Student: The target is the PH domain of human Arf-GAP with Rho-GAP domain, ANK repeat and PH domain-containing protein 2.

Target sequence: TPEKCGYLELRGYKAKIFTVLSGNSVWLCKNEQDFKSGLGITIIPMNVANVKQVDRTVKQSFEIITPYRSFSFTAETEKEKQDWIEAVQQSIA

Starting minibinder: NKYRDGNLAEPLRYLEKLKKAPKLSKKEIEYVKSMLQIIKENSGKHSGEIFKDLKDIAEDLLARQ

Structure prediction before any mutation:
């Protein structure tokens, strides 16, 4: 199954977070090495989450919304943002 | 020691909160089911203690429903 991964800025964290979309879940990891070791800050099951696009108030931002909190991501480019939104929306089934 | 097992602390804390609730909503049940599935699919990796804790809580919550 194709994966999408990369570093994104996450609200509340100083360092970029290695973000992995795999199957129906999104892993948030401190770095790529942690992901490879099976470690993560959290795992977001996308069947209980939604994606919200934030067009004008925060550049290149999108949110993943879960029952217990929202995660606000910032990409380096608008294209990267759109690529992530598309990928995440497809995983929501 | 446990700082290595502090990985996934946020999901663990949320499941522990759900343990205290007398009844779970439909979305809460779906979250627990989804987390249990992810845990089972990834149980062969390190951090076995946190995955075991998550698995045990998730299974108990579903058995109560």
């Amino acid at each position: 199954t194709p994966e999408k991964c990369g570093y994104l800025e996450l609200r509340g964290y100083k360092a970029k977070i290695f973000t992995v979309l795999s199957g129906n879940s999104v892993w948030l990891c401190k770095n790529e090495q942690d992901f490879k070791s099976g470690l993560g800050i959290t795992i977001i099951p996308m069947n209980v989450a939604n994606v919200k696009q934030v067009d004008r108030t925060v550049k290149q931002s999108f949110e993943i919304i879960t029952p217990y909190r929202s995660f606000s991501f910032t990409a380096e480019t608008e294209k990267e943002k759109q690529d992530w939104i598309e990928a995440v929306q497809q995983s929501i089934a | 020691n446990k700082y290595r097992d502090g990985n996934l602390a946020e999901p663990l804390r949320y499941l522990e909160k759900l343990k205290k609730a007398p009844k779970l909503s439909k979305k809460e049940i779906e979250y627990v089911k989804s987390m249990l599935q992810i845990i089972k699919e990834n149980s062969g990796k390190h951090s076995g203690e946190i995955f075991k804790d998550l698995k045990d809580i998730a299974e108990d919550l579903l058995a109560r429903q």

Tutor: All structures and binding effects here are computed, not measured.

Student: Would the binder variant with G6->K, P11->L and I29->V be a stronger or a weaker candidate?

Tutor: Far weaker, the prediction suggests, with no reliable bound arrangement. Of these binder residues, only P11 in helix 1 starts with a steady contact, against target T42. Leucine may crowd that spot, but the three replacements cannot be judged separately.

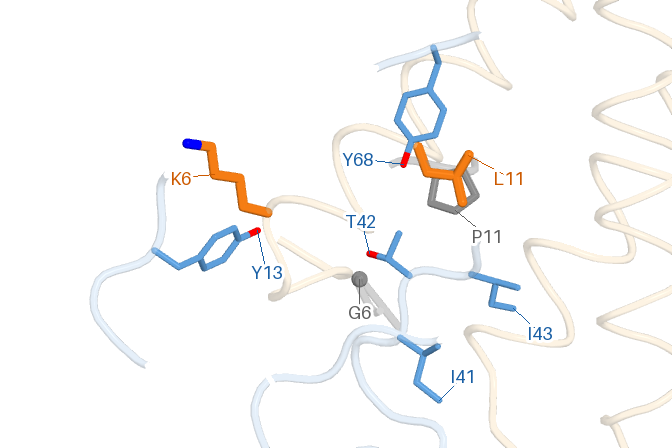
P11->L and G6->K near target I41, T42 and I43, with old side chains gray, new ones orange and target residues blue. Only one of the repeated predictions is pictured each time, with dashes for its possible hydrogen bonds; a bond that most other predictions lack is treated as absent in the text.

Student: Does binding get worse or better with N7->L, E10->I and I38->A?

Tutor: Worse, as modelled. The binder shifts, and its loop residue L7 finds a largely hydrophobic target patch including Y13, L28 and F71. However, I10 cannot keep the salt bridge to target R69, and A38 in helix 2 hardly reaches target S25, I43 and P45, where isoleucine rests. Binder L8 also loses its backbone hydrogen bond to target G40. Together, these losses probably outweigh the gain.

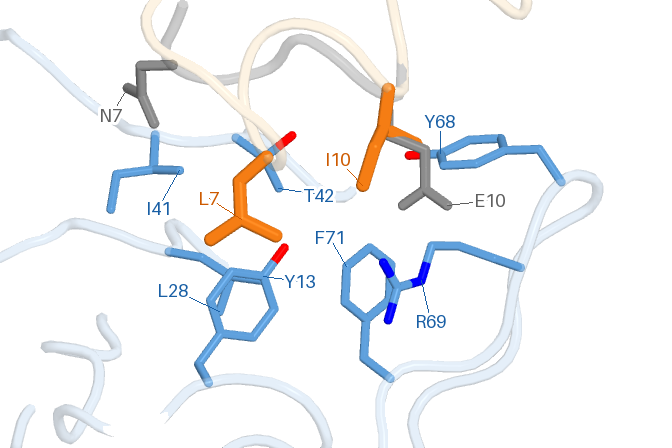
N7->L and E10->I near target Y13, L28, R69 and F71, with the old binder laid onto the new pose.

Student: I'm tempted to drop R13->K. Would I miss a better binder?

Tutor: No, predicted binding is about the same. This helix 1 position keeps its positive charge, and neither side chain steadily engages the target.

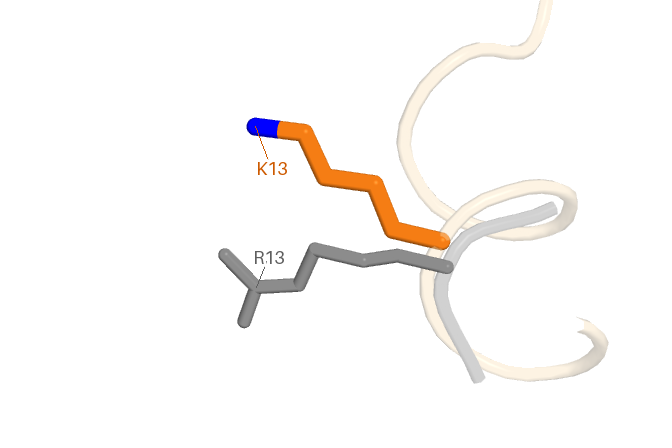
R13->K, with no target residue close enough to draw.

Student: Would P11->V make a stronger or a weaker candidate?

Tutor: Neither; it seems equivalent in the prediction. Valine sits against target T42 just as proline does, so another compact, nonpolar side chain apparently fits.

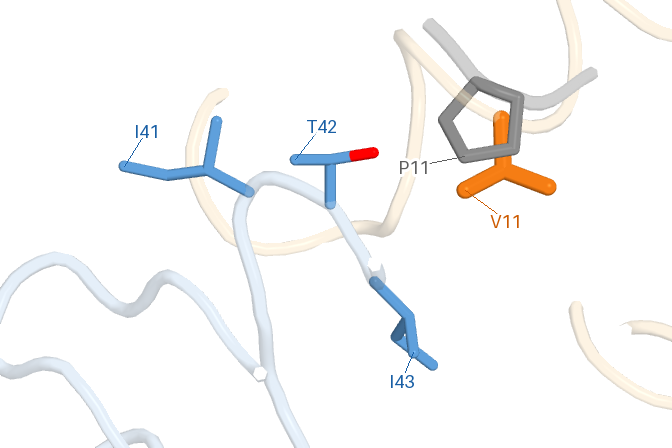
P11->V beside target I41, T42 and I43.

Student: Can you tell me whether binding gets worse or better with A9->H?

Tutor: Most likely neither, going by the model. Alanine and histidine both only graze target I41 from helix 1, so the added ring finds little to do.

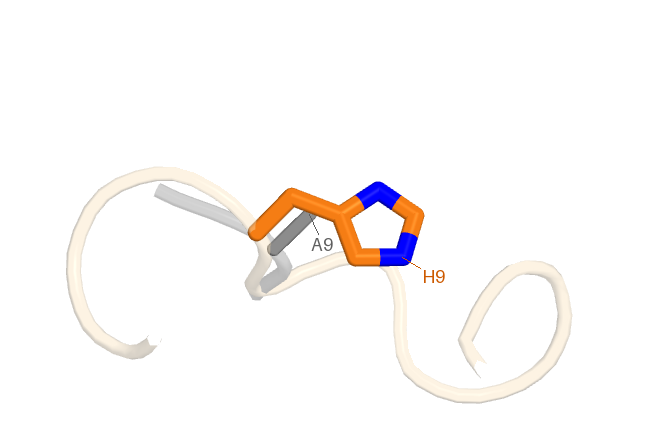
A9->H, with no target residue near enough to show.

Student: If I drop E10->P, do I miss a better binder?

Tutor: No, drop it; predicted binding declines. Binder E10 lies against target Y68 and R69, pairing with the arginine's positive charge. Proline gives that up and merely brushes target I41 and T42. The missing salt bridge is a plausible cause, though proline may also alter the backbone of helix 1.

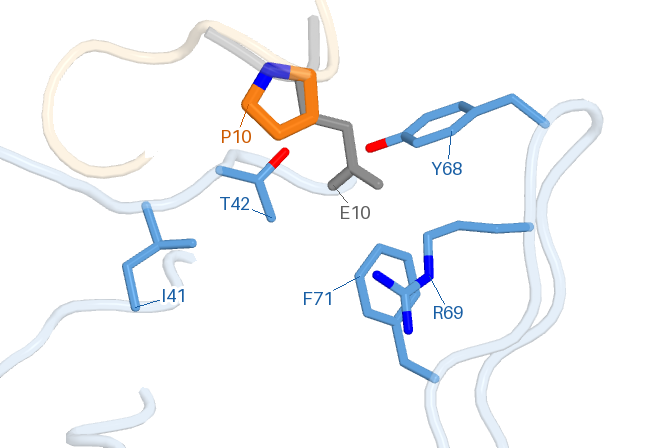
E10->P near target I41, T42, Y68 and R69.

Student: Would the P11->Y variant be stronger or weaker?

Tutor: Much weaker, by prediction. The snug contact with target T42 gives way to no convincing complex at all. Since valine is tolerated, I infer that there is too little room for an aromatic ring.

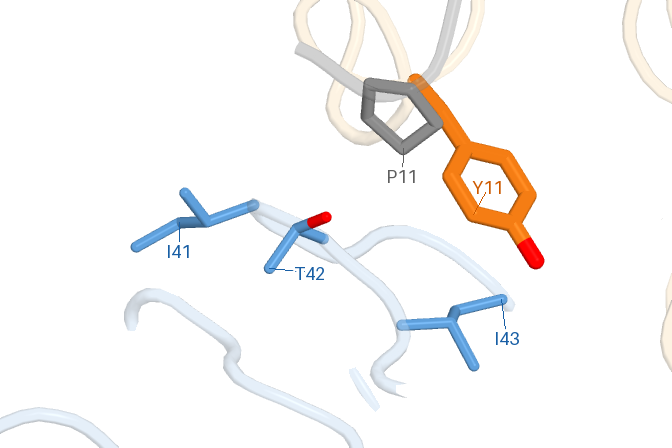
P11->Y beside target I41, T42 and I43.

Student: Is binding worse or better with E16->K, E30->L and H46->Y?

Tutor: Far better, as computed, and this becomes the running best. In the binder's loop after helix 2, H46 only skims target S37 and G38. Tyrosine reaches further, lying against target K36, S37, G38 and I41 and hydrogen bonding to the backbone of target F35. In helix 2, L30 gives target V48 a nonpolar partner where glutamate makes little contact. Position 16 in helix 1 has no steady partner either way.

Elsewhere, binder N7 gains hydrogen bonds to the target backbone, while L8 and P11 loosen from target G40 and T42. This variant alone cannot apportion the credit.

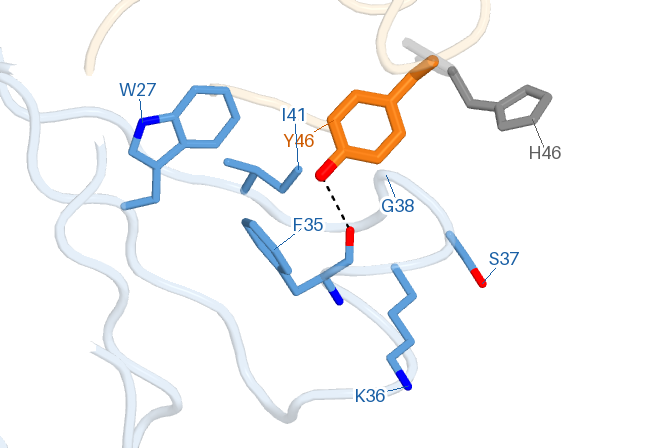
H46->Y near target F35, K36, S37 and G38, with the old binder laid onto the new pose.

Student: With those three carried forward, would skipping Y14->W mean missing a better binder?

Tutor: No, skip it; binding is expected to decline. Binder Y14 in helix 1 touches target P67 and Y68, whereas tryptophan keeps only Y68. Binder N7 also loses its hydrogen bonds to target G38 and I41, so the larger ring may nudge the binder out of place.

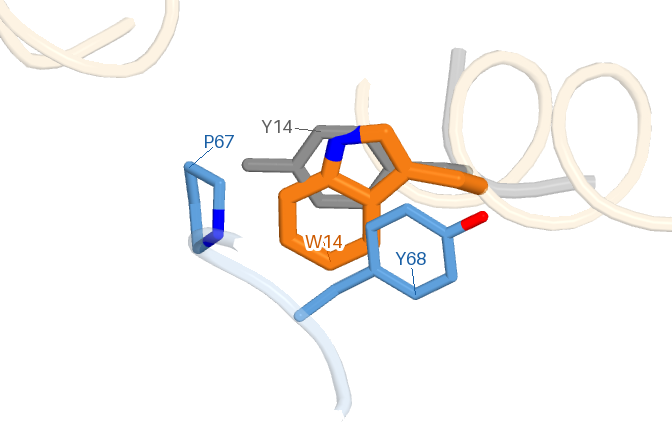
Y14->W beside target P67 and Y68.

Student: Would N1->F, L8->Q and Y14->W together be stronger or weaker?

Tutor: Far weaker, it seems, with no dependable placement predicted. In the running best, binder N1 scarcely meets target K30, but the loop residue L8 nestles against target I41 and I43. Polar glutamine probably suits those isoleucines poorly, although Y14->W is already unfavorable alone.

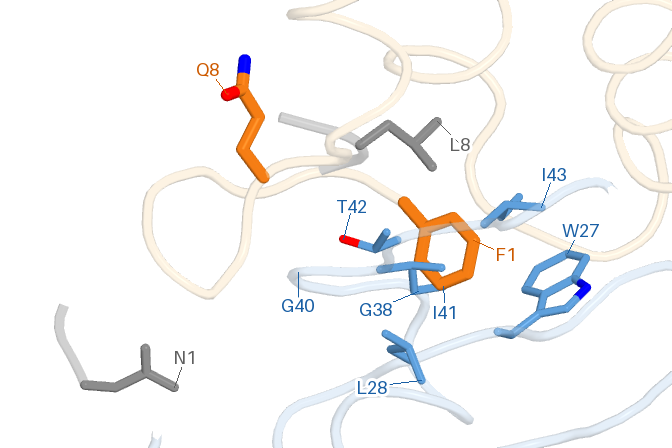
N1->F and L8->Q near target G40, I41 and I43, with the variant laid onto the earlier design's pose.

Student: Does binding get worse or better with L8->W, P11->I and N42->V?

Tutor: Much worse, the model suggests, again without a trustworthy complex. Tryptophan adds bulk where binder L8 meets target I41 and I43, isoleucine enlarges the lightly touching position 11, and valine replaces the helix 2 asparagine that rests on target W27. Crowding is plausible, but no single replacement can be blamed.

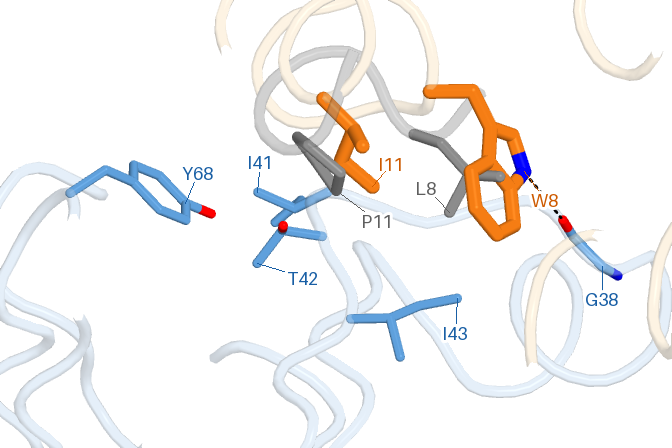
L8->W and P11->I near target I41, T42, I43 and Y68.

Student: I'm tempted to drop G44->D. Would I miss a better binder?

Tutor: Yes, keep it; it is predicted to bind better and becomes the running best. Neither residue at this helix 2 position has a steady target contact, so the effect looks indirect. Binder Y3 gains hydrogen bonds to target D34 and the backbone of target K30, while binder N7 and L8 lose theirs to target I41. The contacts don't explain how aspartate brings this about.

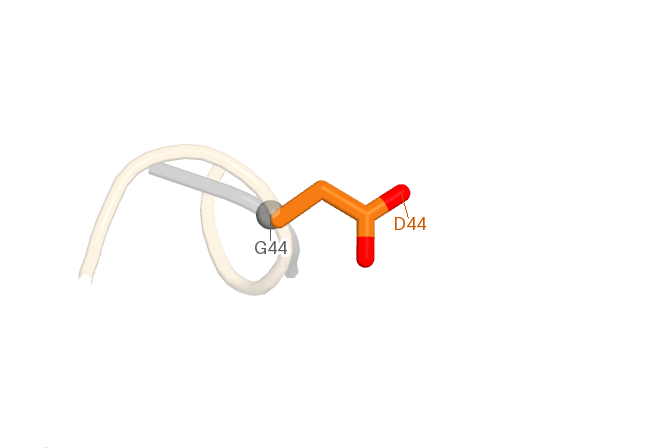
G44->D, with no target residue close enough to draw.

Student: Keeping D44, would the reversal Y46->H be stronger or weaker?

Tutor: Far weaker, as modelled. Histidine retains only target G38, losing W27, K36, S37 and the hydrogen bond to the F35 backbone. Binder Y3 loses its hydrogen bonds too. This isolates Y46 as important, probably because its length and hydroxyl let it reach where histidine cannot.

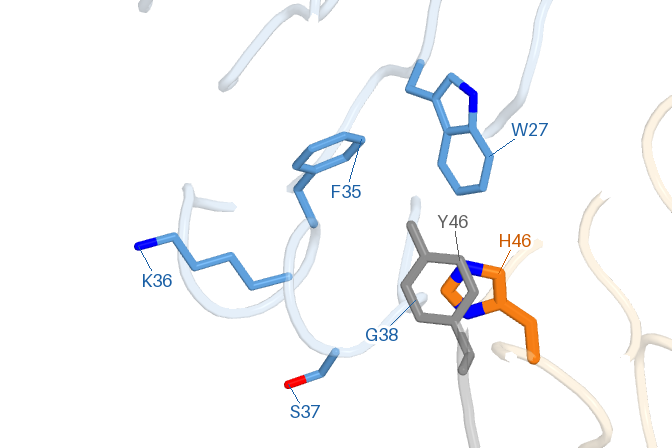
Y46->H near target W27, F35, K36, S37 and G38.

Student: Is binding worse or better with I38->L?

Tutor: Much worse, by prediction. Leucine still meets target S25 and P45 but misses I43, and binder Y3 again loses its hydrogen bonds. Both side chains are hydrophobic and equal in size, so isoleucine's branching close to the backbone seems to matter.

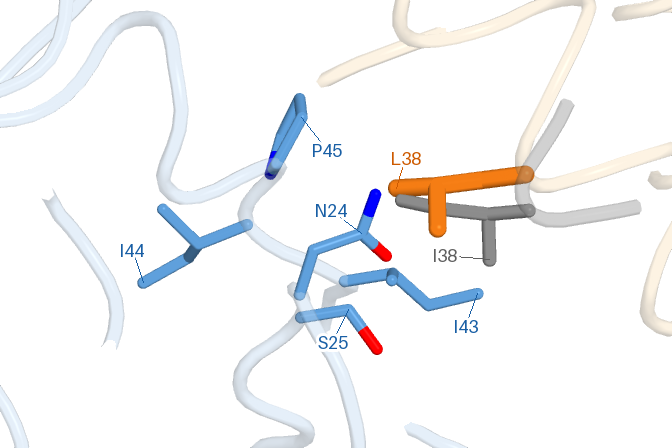
I38->L beside target S25, I43 and P45.

Student: Would leaving out K45->V cost me a better binder?

Tutor: No, leave it out; computed binding declines. Neither side chain steadily touches the target in this design. Binder L8 and Y46 regain contact with target I41, but Y3 loses its hydrogen bonds. Valine is a poorer helix former and might disturb the end of helix 2.

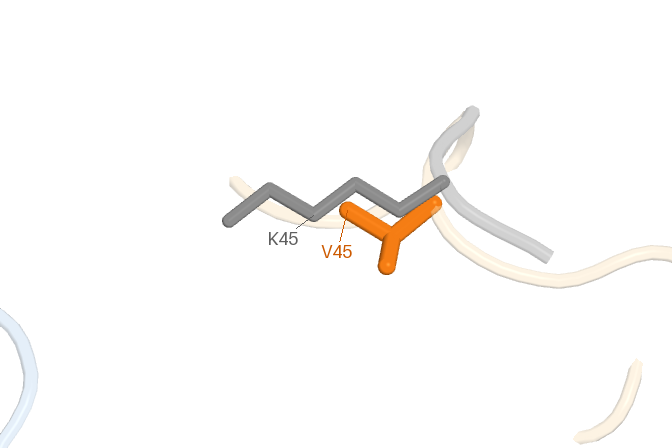
K45->V, with no target residue near enough to show.

Student: Would Y3->W, K45->V and Y46->H make a stronger or a weaker candidate?

Tutor: Far weaker, the prediction indicates. In the binder's opening loop, W3 still lies against target K30, G40 and I41, but lacks tyrosine's hydrogen bonds to K30 and D34. Binder H46 keeps only target G38, and V45 has no steady partner. Those two replacements each hurt alone, so tryptophan's share is uncertain.

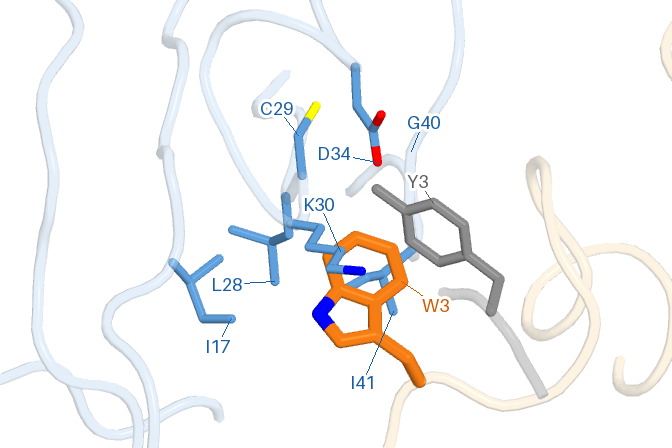
Y3->W near target K30, D34, G40 and I41.

Student: Which design comes out best overall?

Tutor: The one carrying E16->K, E30->L, G44->D and H46->Y, which is predicted to bind far better than the start.

Its sequence is: NKYRDGNLAEPLRYLKKLKKAPKLSKKEILYVKSMLQIIKENSDKYSGEIFKDLKDIAEDLLARQ

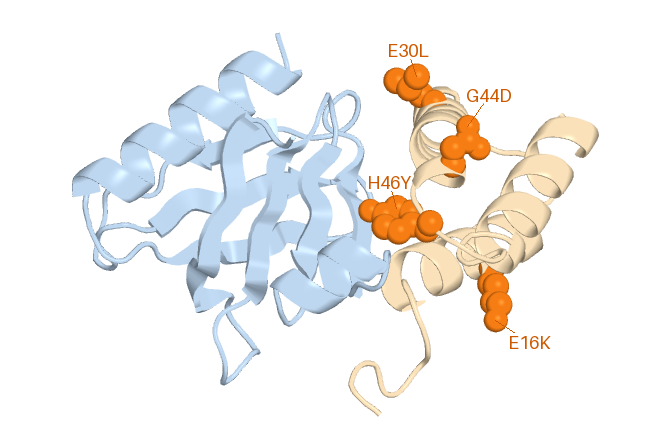
The final complex, with the target pale blue, the binder pale orange and side chains that differ from the start as orange spheres.

Student: What does this target want from a binder?

Tutor: The predictions favor a closely fitted hydrophobic center with polar anchors around it. At the center, binder L8 and I38 cover target I43, while Y31, M35 and I38 surround target P45. Position 38 prefers isoleucine to leucine, and position 11 suits compact proline or valine against target T42. Binder L30 meets target V48, though its benefit is never isolated.

Around that center, they favor tyrosine at binder position 46 for the target's F35 backbone, tyrosine at 14 against target Y68, and glutamate at 10 opposite target R69. Binder D44 seems to help indirectly, and the hydrogen bonds from Y3 to target K30 and D34 accompany better predicted binding.

They disfavor a large ring at binder position 11, proline at 10, tryptophan at 14, valine at 45 and histidine at 46. Even a similar side chain, or one with no target contact, can change the modelled fit.